Interviewer: What surface of the target does this binder cover?

Designer: It covers a mostly helical surface of a phasin domain-containing protein from an unclassified Ensifer, with aromatic and aliphatic side chains interspersed with polar and charged ones. The binder is a nanobody. Every structure and binding effect here is computed, so however believable, none is a measurement.

Interviewer: The target sequence, possibly a single domain of the protein, is: MYWAAYSTFLLQETACPELVQKVGARYFTEWKAELLKDAEHDGYSRNQVVSMGTMGFDEMRPKLGDEANRTKFCADAATSQP

The starting nanobody is: QVQLVESGGGLAQAGGSLRLSCAASGRTYLIQSSAWFRQPPGKEREFVAAGLNLFGTTYYADSVKGRFTISRDNAKNTVYLQMNSLKPEDTAVYYCAASSEWEATEEEEFDYWGQGTQVTVSS

Computed backbone of the complex, before any changes:
Amino acid sequence: MYWAAYSTFLLQETACPELVQKVGARYFTEWKAELLKDAEHDGYSRNQVVSMGTMGFDEMRPKLGDEANRTKFCADAATSQP
Amino acid sequence: QVQLVESGGGLAQAGGSLRLSCAASGRTYLIQSSAWFRQPPGKEREFVAAGLNLFGTTYYADSVKGRFTISRDNAKNTVYLQMNSLKPEDTAVYYCAASSEWEATEEEEFDYWGQGTQVTVSS
Repeated sequence: MYWAAYSTFLLQETACPELVQKVGARYFTEWKAELLKDAEHDGYSRNQVVSMGTMGFDEMRPKLGDEANRTKFCADAATSQP
Repeated sequence: QVQLVESGGGLAQAGGSLRLSCAASGRTYLIQSSAWFRQPPGKEREFVAAGLNLFGTTYYADSVKGRFTISRDNAKNTVYLQMNSLKPEDTAVYYCAASSEWEATEEEEFDYWGQGTQVTVSS
């Protein structure tokens, strides 16, 4: 679902400072915009994707307070870039 | 929107190893989890391995646990299945699958499927 991918970008942007430094904050802004554009073309409401994506982000963010979880998440994210 | 292509299948001897690859293309940011399924001759397609969700959690069918490993090379948008200690019972067409949900393990939760690669294990 588009909202799960949206949540993932928010988590990477907020929890992975080394990744943000490497790709720049503009990377996340541009990919979220592209995601929302693709979602609209597929008939999804932009507002719904943002709302549900933000809910998913808020739900999962506390789990990244665990350093082991954060380390695995950010290491995986660093290898997933184009 | 997402295409998956398996490779690396073939013939192996019992006790041998094979490594399957699943290359993803298209809107790959939609992929939040991946899995391998297999269809043995004359049987229904069955779950093999799933994982690579937000925290790298993996799940395995009991019949392959300890022998098979799912992994990912995100720079190549490729998921792997390393198959060790192969048995004739592992003979099947192997399918890679991908989901836009973080934790998918049931067949109906996967949105994208490859066309399959044959693995044959002789005794």

Numbering runs sequentially along each chain, without an antibody scheme. Each variant is compared with the reference, the best design up to that point. What does Arg27Gln in CDR1 do?

Designer: It gives a poorer predicted binder. The binder's Arg27 forms salt bridges with the target's Asp38 and Asp42 and a hydrogen bond to Tyr2. Glutamine keeps only a hydrogen bond to Asp38. Being shorter and neutral, it probably suits this acidic patch less well.

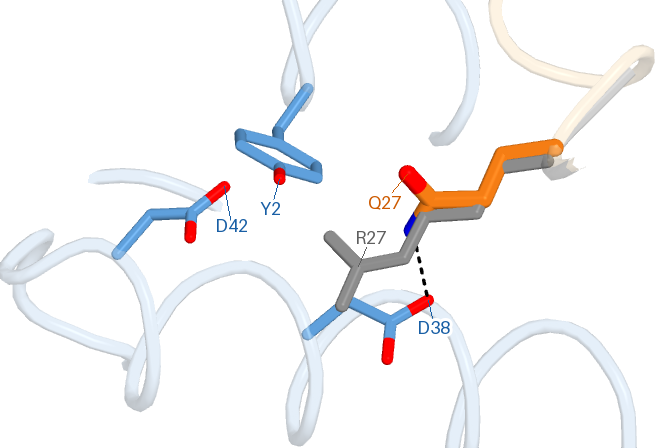
Arg27Gln beside target Tyr2, Asp38 and Asp42, with the old side chain gray, the new one orange and the target's residues blue. Throughout, dashed lines are the polar contacts of just the one model drawn; only those that persist from model to model count as bonds in the text.

Interviewer: And Gln32Thr, also in CDR1?

Designer: That variant is a much poorer predicted binder. Gln32 lies against the target's Ala4 and Ala5 and hydrogen bonds to Thr8. Threonine is polar too, but may be too short to reach. The variant has no reliably modelled position on the target, so its contacts are unknown.

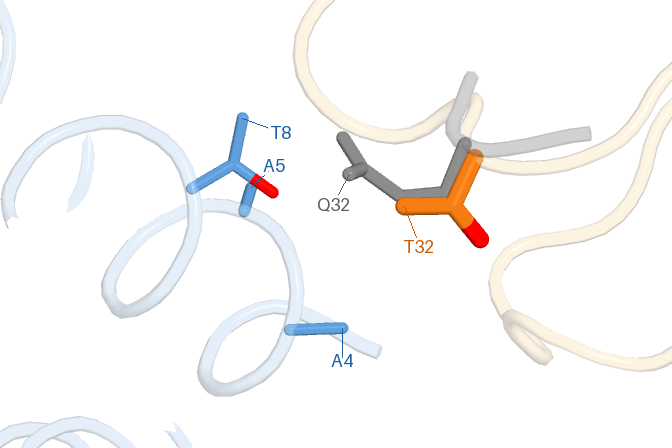
Gln32Thr near target Ala4, Ala5 and Thr8, with the variant laid onto the earlier design's pose.

Interviewer: What about Tyr29Ile in CDR1 together with Trp102Leu in CDR3?

Designer: The pair makes a far poorer predicted binder. Tyr29 nestles against the target's Tyr2, Trp31 and Leu35 and hydrogen bonds to Asp38. Trp102 covers target Ala4, Ser7, Gly56 and Met60 and hydrogen bonds to Thr8. Both replacements give up a ring and a hydrogen-bond donor, but the binding mode becomes uncertain, and this variant cannot separate their effects.

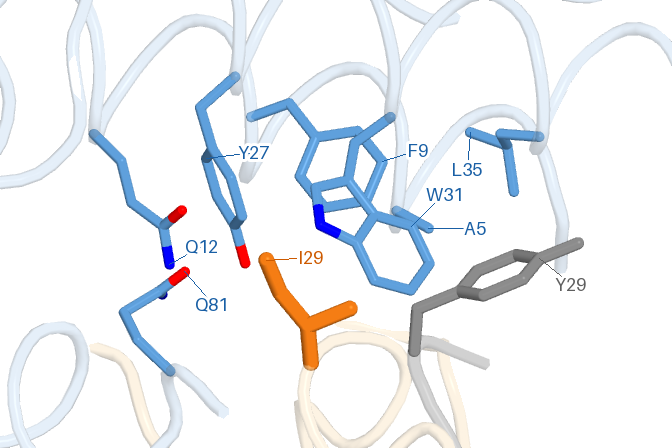
Tyr29Ile with target residues including Phe9, Trp31 and Leu35.

Interviewer: How does Leu30Tyr in CDR1 fare with Phe55Tyr in CDR2?

Designer: Again we get a much poorer predicted binder. In the reference, Leu30 touches the target's Tyr2, while Phe55 rests against Met60, Lys63, Leu64 and Asn69. Extra bulk at 30 or a hydroxyl at 55 might be hard to accommodate. With no dependable model of the complex, neither can be singled out.

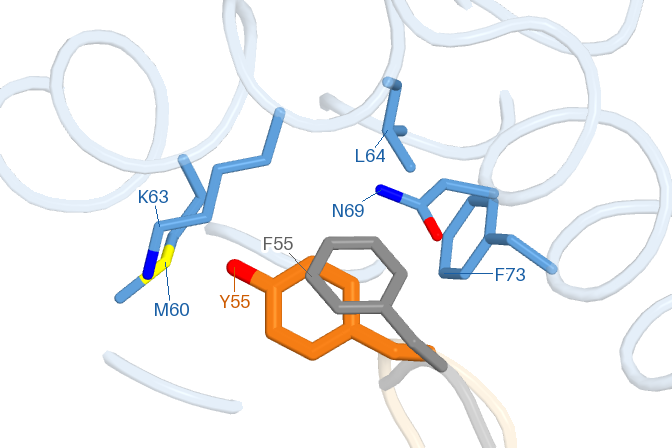
Phe55Tyr among target Met60, Lys63, Leu64, Asn69 and Phe73.

Interviewer: What happens with Phe55Gln?

Designer: The result is a poorer predicted binder. Of phenylalanine's target partners, glutamine retains only Lys63. Elsewhere, the hydrogen bonds from binder Asn74 to target Thr79 and from binder Trp102 to target Thr8 disappear. A polar amide seems a weak match for this largely nonpolar patch, and the effect appears to spread across the interface.

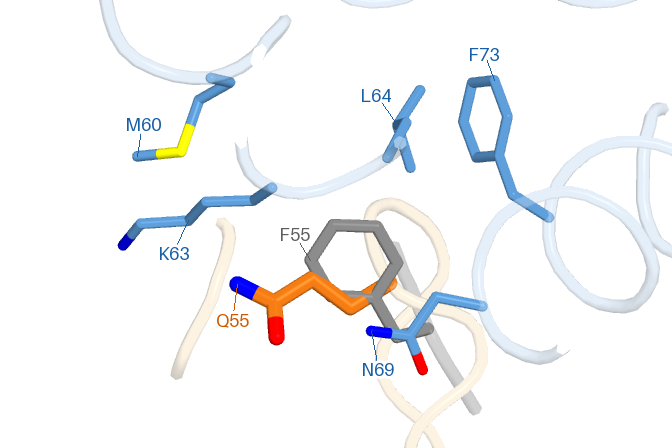
Phe55Gln among target Met60, Lys63, Leu64, Asn69 and Phe73.

Interviewer: And Trp102Ser by itself?

Designer: Serine leaves the nanobody a far poorer predicted binder. Tryptophan's broad ring bridges the target's Ala4 and Ser7 on one side and Gly56 and Met60 on the other. Small residues like these leave room for a large partner, and serine presumably cannot fill it, although the variant's placement is too uncertain to show that.

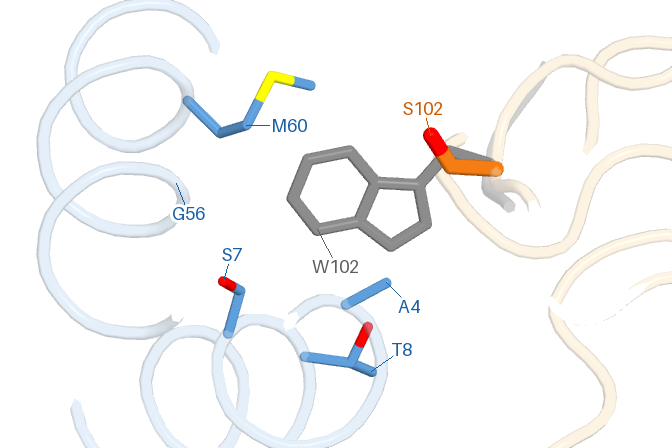
Trp102Ser near target Ala4, Ser7, Thr8, Gly56 and Met60.

Interviewer: What does Tyr29Ile do alone?

Designer: Even alone, it produces a much poorer predicted binder, with no trustworthy docked arrangement. Isoleucine is hydrophobic, but lacks both the flat ring that meets the target's Tyr2 and Trp31 and the hydroxyl that can reach Asp38. This substitution could therefore account for the earlier pair's result, leaving the effect of Trp102Leu unknown.

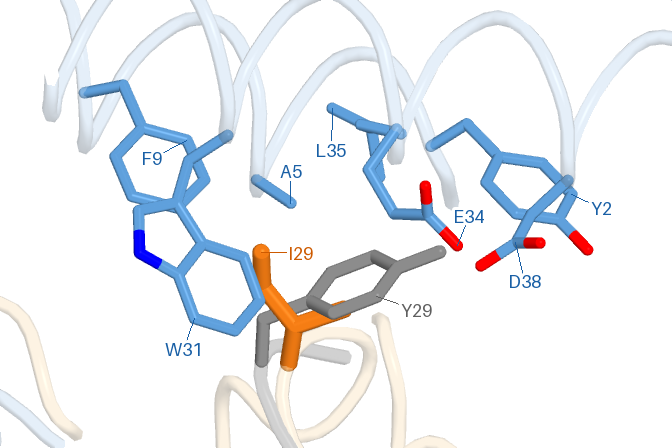
Tyr29Ile with target residues including Tyr2, Trp31, Leu35 and Asp38.

Interviewer: How about Tyr29Phe combined with Trp102Asp?

Designer: This combination is a far poorer predicted binder. Position 29 keeps its ring but loses its hydroxyl, while position 102 trades a large ring for a small charge beside the target's Ala4 and Met60. Burying a carboxylate is generally costly, but the complex is too poorly defined to assign responsibility.

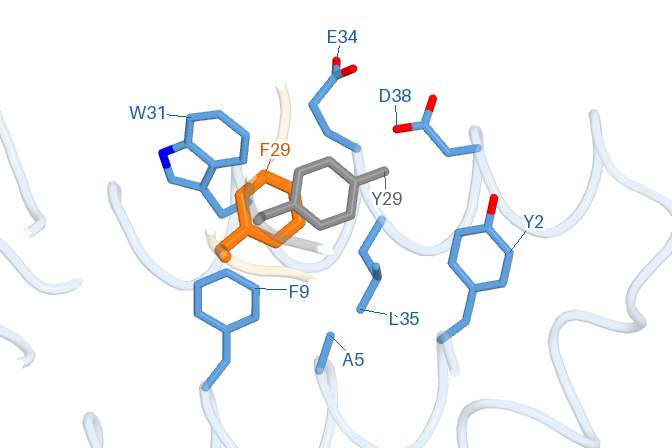
Tyr29Phe with target residues including Tyr2, Trp31, Leu35 and Asp38.

Interviewer: What comes of Tyr29Arg?

Designer: A much poorer predicted binder comes of it. Arginine could in principle pair with the target's Asp38, yet no convincing bound arrangement emerges. I infer that a flexible, charged chain cannot stand in for tyrosine's ring against target Trp31 and Leu35.

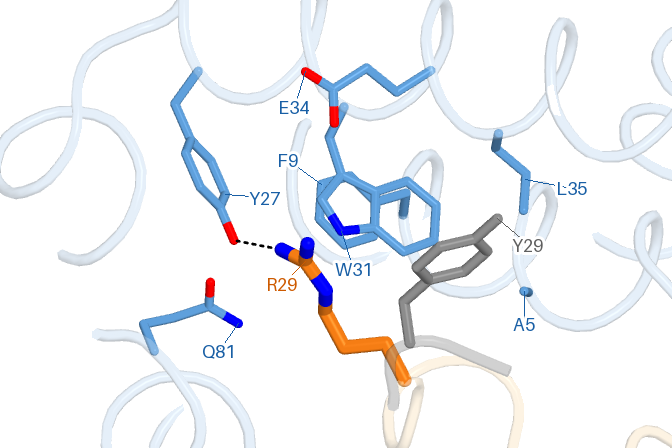
Tyr29Arg with target residues including Trp31, Glu34 and Leu35.

Interviewer: And Tyr29Phe on its own?

Designer: It too is a far poorer predicted binder, and where it sits on the target is unclear. Only the hydroxyl is removed, which points to the hydrogen bond with target Asp38 as important. Taken with isoleucine and arginine, this suggests the site wants a ring and a precisely placed donor together. It also means the preceding pair tells us little about Trp102Asp.

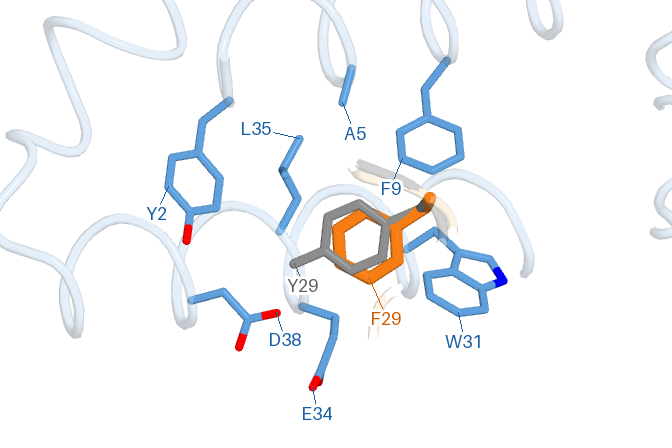
Tyr29Phe with target residues including Tyr2, Trp31, Leu35 and Asp38.

Interviewer: What about Gln32Met?

Designer: Methionine makes for a much poorer predicted binder. It has roughly glutamine's length, but no comparable way to hydrogen bond to the target's Thr8. The new contacts cannot be read reliably. Together with threonine, though, it suggests that position 32 needs both reach and a polar tip.

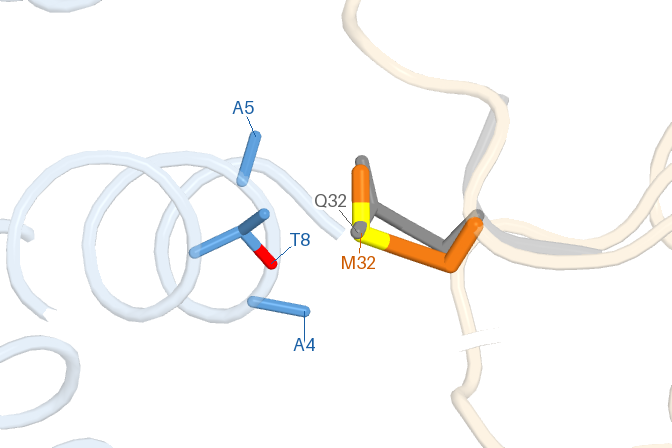
Gln32Met near target Ala4, Ala5 and Thr8.

Interviewer: How does Arg27Lys compare with the reference?

Designer: It is a poorer predicted binder. Lysine still touches the target's Asp38 and forms a salt bridge with Asp42, but the salt bridge to Asp38 and the hydrogen bond to Tyr2 are gone. Charge alone seems insufficient: arginine's broad guanidinium group can serve several partners at once.

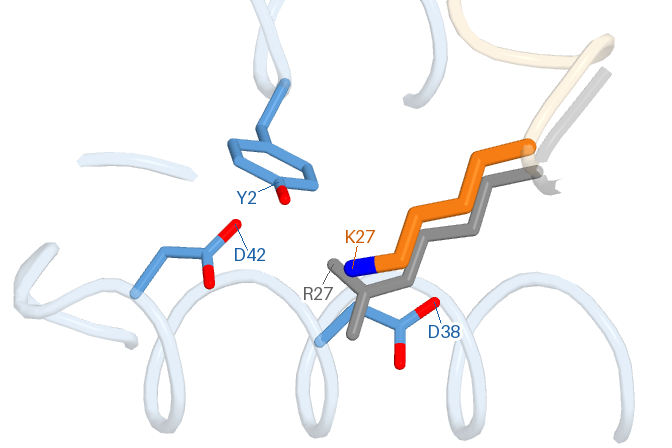
Arg27Lys beside target Tyr2, Asp38 and Asp42.

Interviewer: And Phe55Thr?

Designer: With threonine, the design is a far poorer predicted binder. Phenylalanine reaches the target's Met60, Leu64 and Lys63, whereas this variant has no well-defined bound position. Like glutamine, threonine is polar, and it is shorter still, so it probably covers too little nonpolar surface.

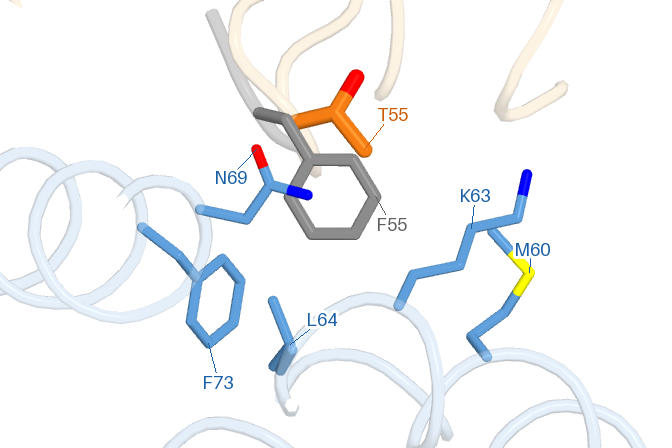
Phe55Thr among target Met60, Lys63, Leu64, Asn69 and Phe73.

Interviewer: What does Leu54Phe in CDR2 do?

Designer: It gives a better predicted binder and becomes the reference. Leu54 touches the target's Thr8, Met60 and Phe73. Phenylalanine keeps Met60 and Phe73 and meets Leu11 in place of Thr8. The larger ring plausibly fills this hydrophobic hollow more completely.

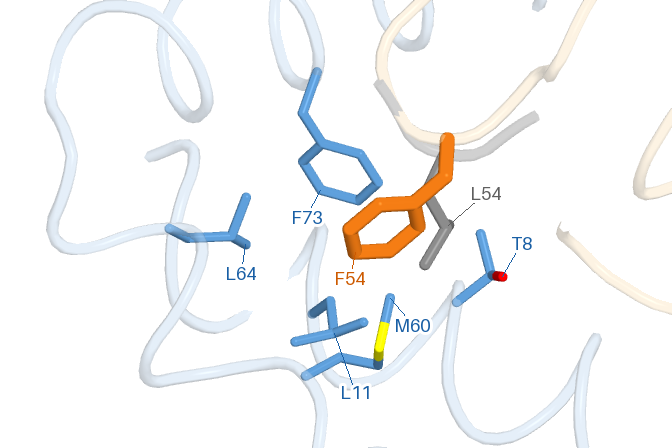
Leu54Phe among target Thr8, Leu11, Met60, Leu64 and Phe73.

Interviewer: With Phe54 in place, what about Phe55Leu?

Designer: That is a better predicted binder, so Leu55 is carried forward too. In the reference, Phe55 touches the target's Lys63, Leu64 and Asn69. Leucine keeps Asn69 and picks up Phe73, while the binder's Phe54 gains Lys63. There are losses as well: binder Tyr29 leaves target Phe9, binder Gln32 leaves target Ala5, and framework Arg72 loses its salt bridge to target Asp76. The contacts therefore don't fully explain the gain, though a smaller, still hydrophobic neighbour may let Phe54 settle.

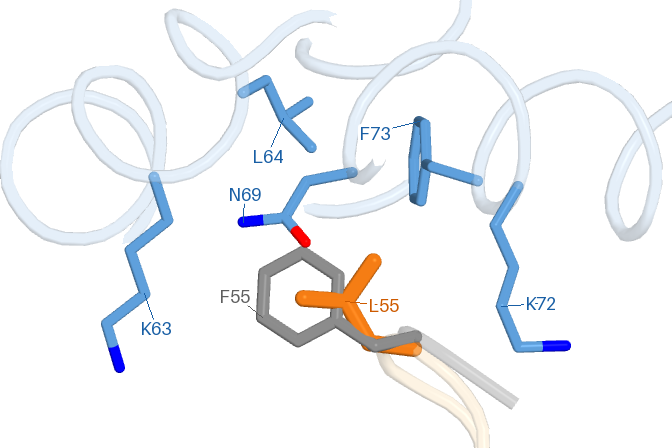
Phe55Leu among target Lys63, Leu64, Asn69, Lys72 and Phe73.

Interviewer: And adding Gln32His with Asn53Lys in CDR2?

Designer: Together they yield a better predicted binder, and both are kept. Like glutamine, His32 touches the target's Ala4 and hydrogen bonds to Thr8, but it adds contact with Ala5 and a hydrogen bond to Ala4's backbone. Asn53 only grazes target Asp76, whereas Lys53 forms a salt bridge with it and a hydrogen bond to Ser80. The binder's Arg72 regains its salt bridge to Asp76, Asn74 gains a hydrogen bond to that same residue, and Tyr29 meets target Ala5. Either substitution could help, but neither is tested alone.

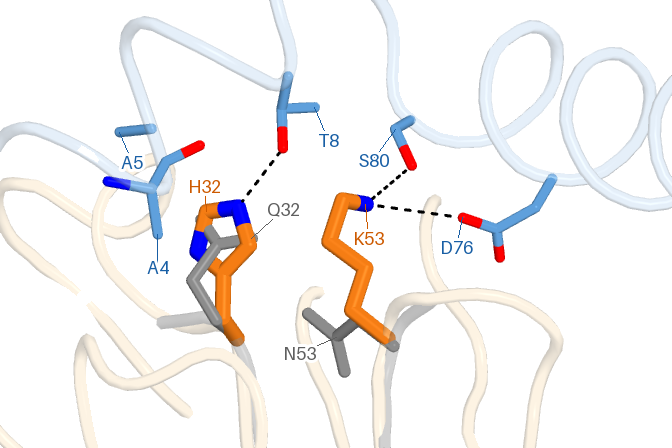
Gln32His and Asn53Lys with target Ala4, Ala5, Thr8, Asp76 and Ser80.

Interviewer: Which design is best overall?

Designer: The one carrying Gln32His, Asn53Lys, Leu54Phe and Phe55Leu. It is a far better predicted binder than the starting nanobody, and its interface is modelled with confidence.

Its sequence is: QVQLVESGGGLAQAGGSLRLSCAASGRTYLIHSSAWFRQPPGKEREFVAAGLKFLGTTYYADSVKGRFTISRDNAKNTVYLQMNSLKPEDTAVYYCAASSEWEATEEEEFDYWGQGTQVTVSS

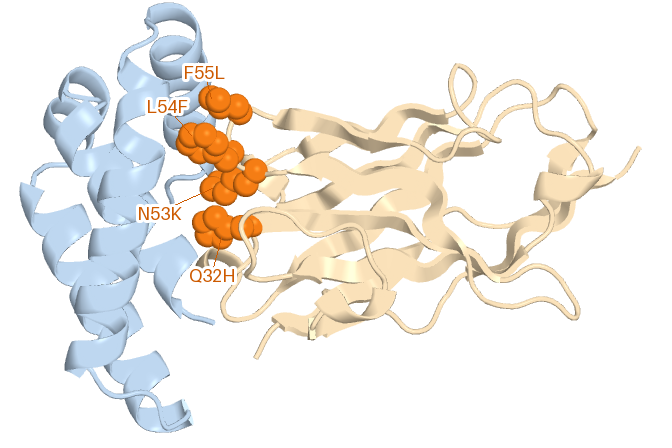
The whole final complex, with the target pale blue, the binder pale orange and the side chains that differ from the start as orange spheres.

Interviewer: So what does this target want from a binder?

Designer: In CDR1, the predictions favor arginine at 27 for the target's Asp38 and Asp42, and tyrosine at 29 for Tyr2, Trp31, Leu35 and Asp38. At 32 they favor a polar side chain that reaches target Thr8, such as glutamine or histidine. In CDR3, they favor tryptophan's bulk at 102, over target Ala4, Ser7 and Met60.

In CDR2, they favor phenylalanine at 54 beside leucine at 55, covering the hydrophobic patch around target Met60, Leu64 and Phe73. Lysine at 53 looks well matched to target Asp76, alongside framework Arg72 and Asn74, though its own contribution is unproven.

The predictions argue against glutamine or threonine at 55, shrinking 102 to serine, and a short or nonpolar side chain at 32. They also argue against seemingly mild swaps such as Arg27Lys and Tyr29Phe, which keep the charge or the ring but give up specific hydrogen bonds.